The target is a CBS domain-containing protein from Candidatus Desantisbacteria, possibly a single domain of it, with the sequence: MGGVISVHLDDLVRIVAQTLNQNRIHAVSVVTKDGAVVGVISEIDVIGAIDEDIDTLKAEDIMCSSCIRTITPQSPLIEAAKMMREIKCHRLLIMGEDAKDDVAVGVLSASDIVAEMAKNN

The starting design is a 91-residue helical minibinder: SLSLREIYDEIKELATEISVFARKAVEEGVDAEVKRAFNEFFMAFMEFLDFYEEHEDEDDSDLSEEDLEELETLVEDFAEAYEKVDKLRNQ

Predicted structure:
Amino acid sequence: MGGVISVHLDDLVRIVAQTLNQNRIHAVSVVTKDGAVVGVISEIDVIGAIDEDIDTLKAEDIMCSSCIRTITPQSPLIEAAKMMREIKCHRLLIMGEDAKDDVAVGVLSASDIVAEMAKNN
Amino acid sequence: SLSLREIYDEIKELATEISVFARKAVEEGVDAEVKRAFNEFFMAFMEFLDFYEEHEDEDDSDLSEEDLEELETLVEDFAEAYEKVDKLRNQ
Repeated sequence: MGGVISVHLDDLVRIVAQTLNQNRIHAVSVVTKDGAVVGVISEIDVIGAIDEDIDTLKAEDIMCSSCIRTITPQSPLIEAAKMMREIKCHRLLIMGEDAKDDVAVGVLSASDIVAEMAKNN
Repeated sequence: SLSLREIYDEIKELATEISVFARKAVEEGVDAEVKRAFNEFFMAFMEFLDFYEEHEDEDDSDLSEEDLEELETLVEDFAEAYEKVDKLRNQ
């Protein structure tokens, strides 16, 4: 099994569920036609649609757009730390330019921030 | 065979090296194919890190057959994505 697995905004929730189950993964990114990551759908998000018509609902209807875990290289560490705490995530994807460019150049972890905080004069 | 921690250490080292390359390449401008290769690589790295965090406190012998299959998939996806970006780095 190769490649990164994602779904498109317009994919039906049934397709999202099949993607998670068939690939044995617990979350999937939602992308635009240009490849921009615009949200994340987890198994919990899919379960939340159990009483909905998953042959009508689309990925964009259940995705968490605020769970997009990105910053830029110019982002202050304080902003990154606040985002990790607010979203309750331990890692952020570093994008090389503004959000429109959608090119990843790294990952910033909470451990990276702690290591930076441990540096003193 | 490598432990989960040893796999993590190697993957993190490779990702650090690619991050340095990616930041320089993006400053010079990259086409859509190169953008896709970087995005695939760092997404594969993120997915592995999510797996690692879920299991880092567990004994390797406590990983289920399903966990081992997921780990194998994650490592294979990472390796494939790494080969693409490493090829770009060595041009």

The site considered here includes target strand residues Ala27 to Ser29, Arg91 to Leu93 and Val105 to Gly106 and Val107, together with loop residues such as Arg24 and His26 and the helical Asp112. All structures and changes in binding are computed predictions, unconfirmed by measurement. Each candidate is made from the incumbent, the best design so far, and compared with it. The first incumbent is the starting design, which cannot be placed reliably on the target.

## Candidate 1: positions 40 and 44

The mutant combining Glu40 to Ser and Ala44 to Val looks about level with the incumbent in predicted binding. These mutations remove a charge and add a little hydrophobic bulk on binder helix 2, but the binder still has no defined placement. Neither is kept.

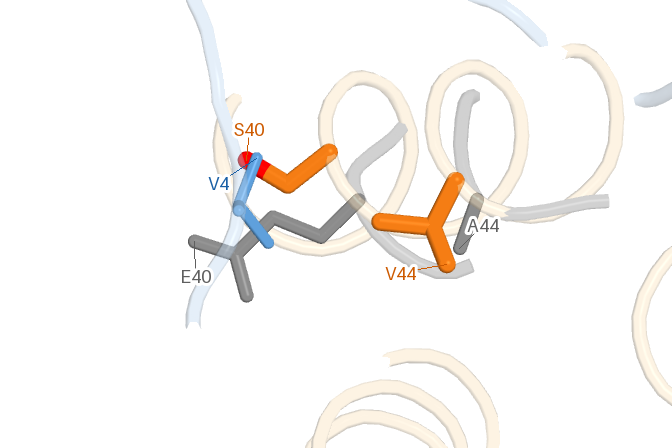
Glu40 to Ser and Ala44 to Val with target Val4, showing old side chains in gray, new ones in orange and the target in blue. Each close-up shows one of several predicted models, with close polar atoms joined by dashes; only those that persist from model to model count as bonds in the text.

## Candidate 2: positions 15 and 23

Ala15 to Gly with Arg23 to Lys seems to leave predicted affinity unchanged. Binder helix 1 loses a methyl group and exchanges one positive side chain for another. With docking uncertain before and after, there are no contacts to interpret, and the incumbent stands.

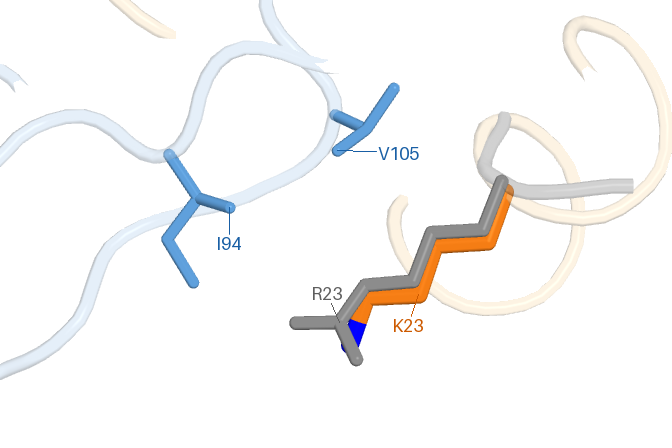
Arg23 to Lys, shown with target Ile94 and Val105.

## Candidate 3: position 80

The Glu80 to Ala variant has about the same computed affinity as the incumbent. Alanine generally suits helices, but trimming this acidic side chain from binder helix 3 yields no dependable binding mode, and the mutation is dropped.

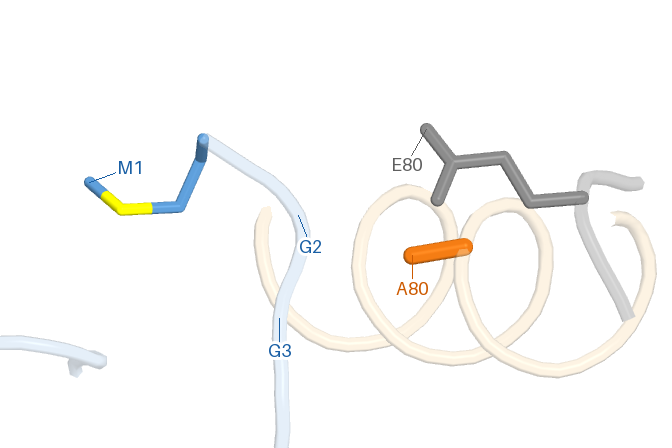
Glu80 to Ala, shown with target Met1, Gly2 and Gly3.

## Candidate 4: positions 23 and 70

Arg23 to Gln with Glu70 to Met can be regarded as neutral for predicted binding. The binder gives up a positive charge on helix 1 and a negative one on helix 3, and its position on the target remains unresolved. Neither mutation is carried forward.

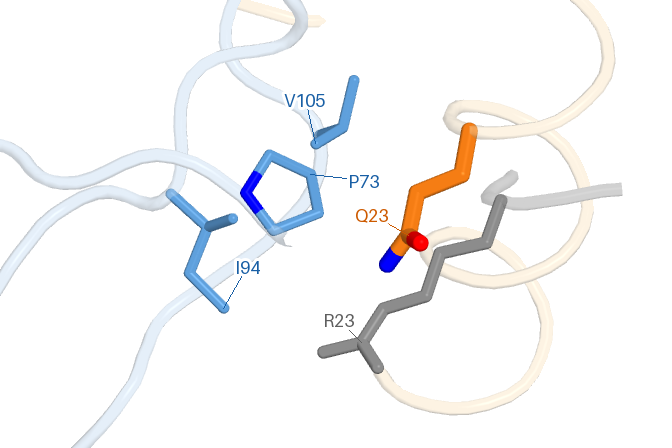
Arg23 to Gln, shown with target Pro73, Ile94 and Val105.

## Candidate 5: position 23

According to the model, Arg23 to Lys alone likely has no effect on binding. This exchange preserves the charge on binder helix 1 and, as when paired with Ala15 to Gly, leaves the complex ill defined. The starting design remains the incumbent.

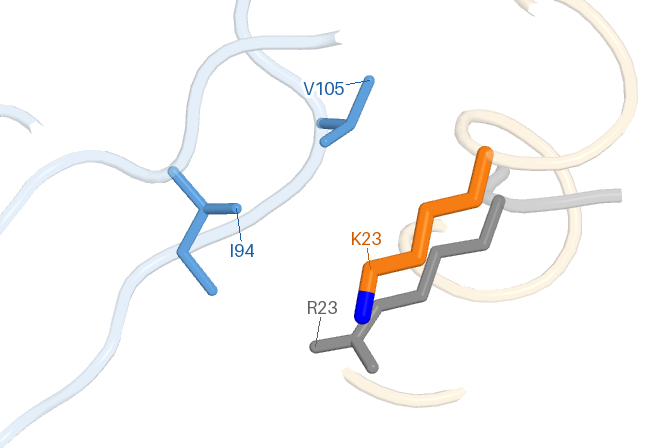
Arg23 to Lys, drawn with target Ile94 and Val105.

## Candidate 6: position 80

The Glu80 to Val mutant looks much like the incumbent in modelled binding. A branched hydrophobic side chain does no more than alanine to settle the binder on the target, so glutamate stays.

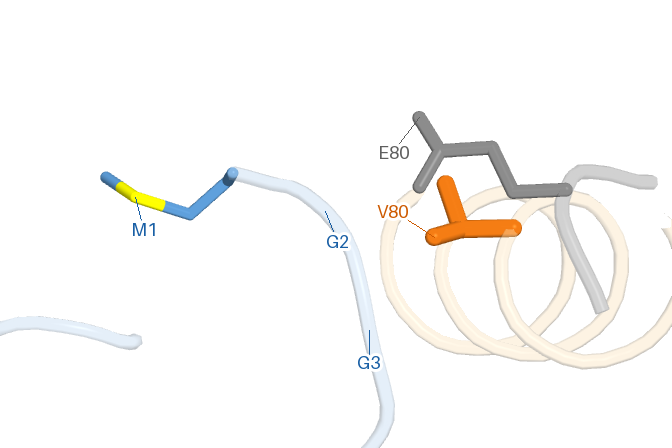
Glu80 to Val, shown with target Met1, Gly2 and Gly3.

## Candidate 7: position 46

Met46 to Trp seems to enhance predicted affinity greatly. The binder, previously without a reliable placement, now docks with this helix 2 tryptophan against target Arg91, Leu92, Leu93 and Val107. The broad, rigid indole probably covers these strand residues better than a slender, flexible methionine can, providing an anchor. This candidate becomes the incumbent.

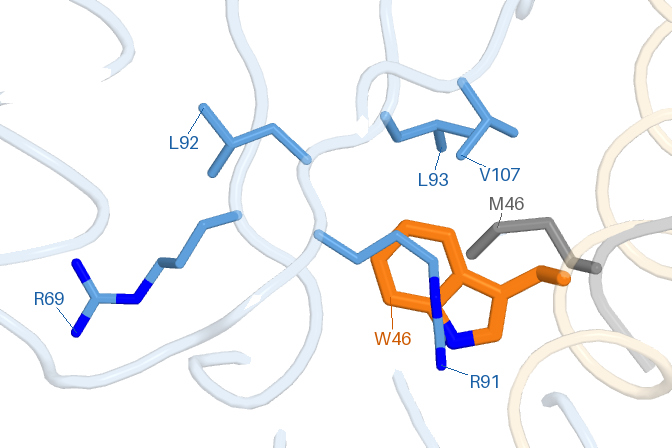
Met46 to Trp, shown with target Arg69, Arg91, Leu92, Leu93 and Val107.

## Candidate 8: position 47

The Glu47 to Phe variant gains a great deal of predicted affinity. On binder helix 2, glutamate forms a hydrogen bond to target Ser29, whereas phenylalanine lies against Ala27, Val28, Ser29 and Val40. This largely nonpolar patch plausibly prefers a ring to a charge that is costly to remove from water.

Elsewhere, binder Lys35 gains contact with target Asp102, binder Met43 meets target Ser29, and binder Asn39 shifts its packing from target Gly35 to Val37. Phe47 joins Trp46 in the new incumbent.

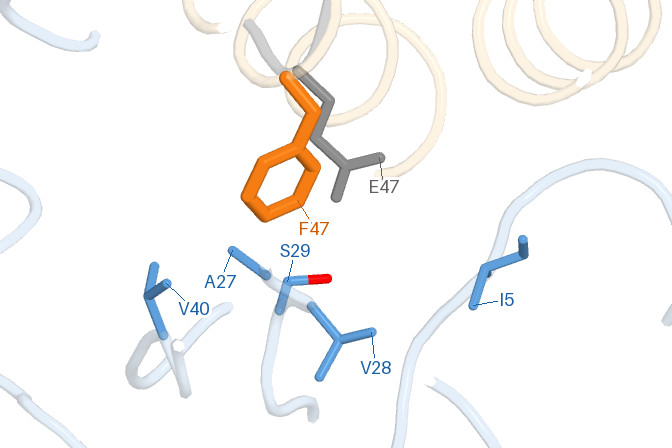
Glu47 to Phe, shown with target Ile5, Ala27, Val28, Ser29 and Val40.

## Candidate 9: position 84

Lys84 to Ile is best read as neutral for computed binding. Neither side chain at this helix 3 position touches the target consistently, so the added hydrophobic surface presumably finds no partner. Binder Lys35 loses its contact with target Asp102 at no evident cost. The incumbent is unchanged.

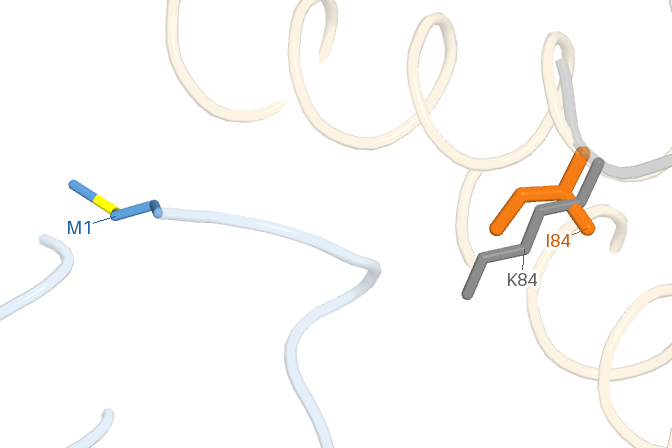
Lys84 to Ile, shown with target Met1.

## Candidate 10: position 36

The model suggests that Arg36 to Glu has little effect on binding. The arginine, on binder helix 2, hydrogen bonds to the backbone of target Lys33 and rests against Gly35, while glutamate makes no lasting contact. Those interactions may be dispensable, or a new hydrogen bond from binder Glu53 to target His90 may offset their loss. Arg36 stays.

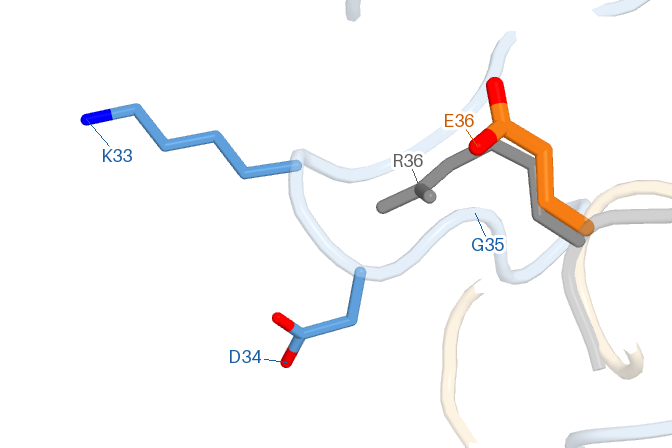
Arg36 to Glu, shown with target Lys33, Asp34 and Gly35.

## Candidate 11: position 12

The Lys12 to Tyr mutant looks like an even trade in predicted binding. Lysine on binder helix 1 forms a salt bridge with target Asp112, and tyrosine replaces it with a hydrogen bond and packing against the same residue. One interaction apparently substitutes for the other, and the mutation is not adopted.

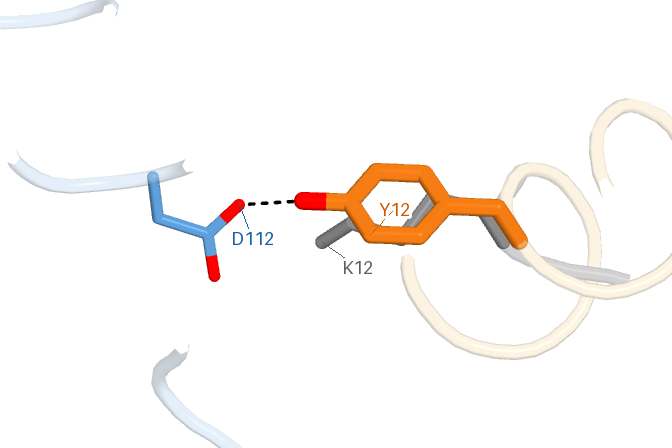
Lys12 to Tyr, shown with target Asp112.

## Candidate 12: positions 53 and 70

Glu53 to Arg with Glu70 to Tyr seems to diminish predicted affinity sharply. In the incumbent, Glu53 on helix 2 forms a salt bridge with target Arg91, while Glu70 on helix 3 lies against target Ile25 and His26 and hydrogen bonds to the latter. The mutant can no longer be placed with confidence.

An arginine facing Arg91 would plausibly be repelled, and a bulky tyrosine may fit poorly by His26, but the two effects cannot be separated here. Both mutations are rejected.

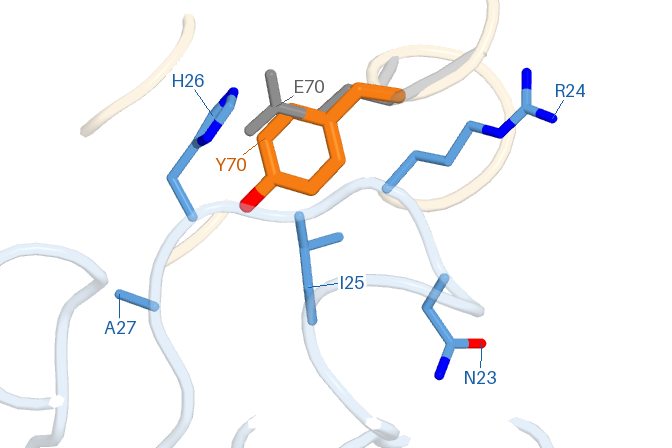
Glu70 to Tyr, with the variant laid onto the earlier design's pose, shown with target Asn23, Arg24, Ile25, His26 and Ala27.

## Candidate 13: positions 50 and 69

The variant carrying Asp50 to Glu and Glu69 to Gln gains affinity in the prediction. On binder helix 2, Glu50 keeps the aspartate's salt bridge with target Arg91 and also packs against it, probably thanks to its extra methylene. On helix 3, Gln69 still rests on target Arg24, with a hydrogen bond replacing the salt bridge. Binder Leu49 also gains contact with target Val107.

Neither mutation is tested alone, so the gain belongs to the pair, and both enter the new incumbent.

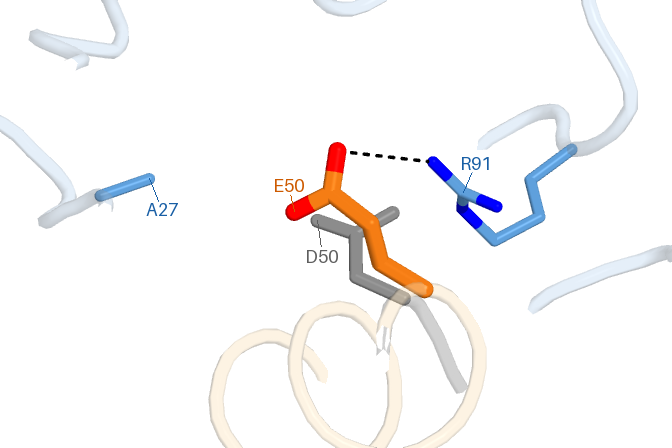
Asp50 to Glu, shown with target Ala27 and Arg91.

## Candidate 14: position 77

Asp77 to Asn amounts to a neutral mutation for modelled binding. Aspartate on binder helix 3 touches target Val4 and Ile5, while the similarly sized asparagine touches Gly3 instead. Charge therefore appears to matter little beside this terminal loop, and Asp77 remains.

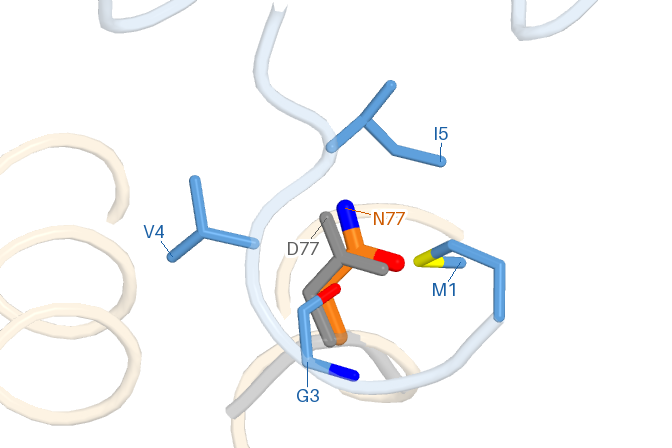
Asp77 to Asn, shown with target Met1, Gly3, Val4 and Ile5.

## Candidate 15: position 42

By the model's account, Phe42 to Asn likely weakens binding severely. The phenylalanine, on binder helix 2, spans target Ala104, Val105, Gly106 and Val107, and with asparagine the binder loses its defined placement. A small polar amide presumably cannot replace the ring on this nonpolar stretch. The incumbent keeps Phe42.

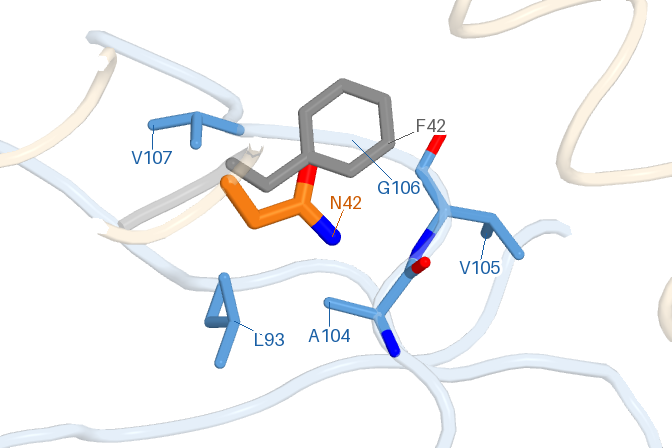
Phe42 to Asn, with the variant laid onto the earlier design's pose, shown with target Leu93 and Ala104 through Val107.

## Candidate 16: position 53

The Glu53 to Asp variant keeps its predicted affinity. The shorter acid preserves the salt bridge with target Arg91 but no longer packs against it, and binder Lys35 loses a hydrogen bond to the backbone of target Asp101. This suggests that charge matters more than length at position 53, consistent with the repulsion proposed for arginine there. The incumbent stands.

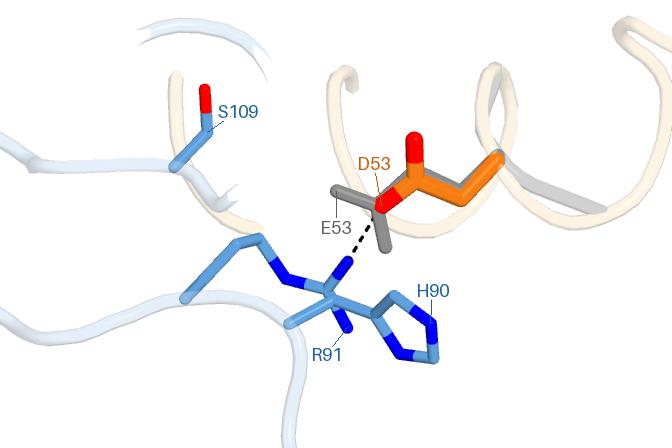
Glu53 to Asp, shown with target His90, Arg91 and Ser109.

## The resulting design

The best design overall is candidate 13, with the sequence: SLSLREIYDEIKELATEISVFARKAVEEGVDAEVKRAFNEFFMAFWFFLEFYEEHEDEDDSDLSEEDLQELETLVEDFAEAYEKVDKLRNQ

It carries Met46 to Trp, Glu47 to Phe, Asp50 to Glu and Glu69 to Gln. Its interface is modelled with confidence, and it is predicted to bind far better than the starting design.

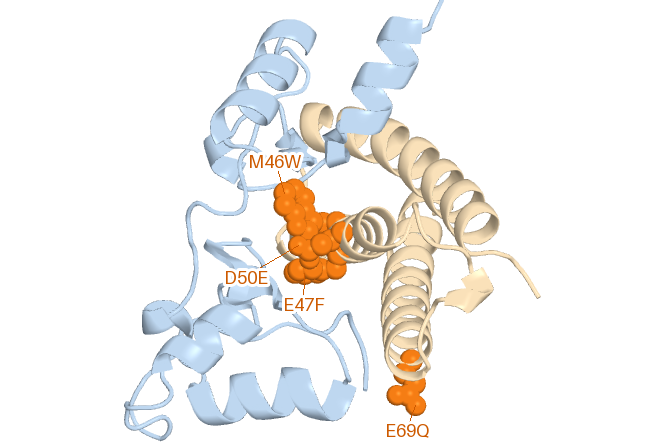
The whole final complex, with the target in pale blue, the binder in pale orange and side chains that differ from the start as orange spheres.

## What the target asks of a binder

The predictions favor, above all, an aromatic cluster on binder helix 2. Phe42 covers target Ala104 through Val107, Trp46 covers target Arg91 through Leu93 along with Ile68 and Val107, and Phe47 covers target Ala27 through Ser29 and Val40. Each is supported by a single mutation with a large computed effect. Binder Met43, Phe45 and Leu49 extend this hydrophobic face, although no candidate tests them.

Around the cluster, the predictions favor acidic side chains facing target Arg91, with glutamate at binder position 50 and either acid at 53. On helix 3, the favored design hydrogen bonds through Gln69 to target Arg24 and through Glu70 to target His26, though the evidence for positions 50, 69 and 70 comes only from paired mutations. The substitutions tried at binder positions 12, 36, 77 and 84 are tolerated but offer no predicted gain, and the neutral results obtained before the binder has a defined placement say little about the final interface.

The predictions disfavor a small polar residue at position 42, a return to methionine at 46 or glutamate at 47, and the combination of arginine at 53 with tyrosine at 70. They point to a binder that covers the target's nonpolar strand surfaces with aromatic rings and keeps negative charge beside Arg91.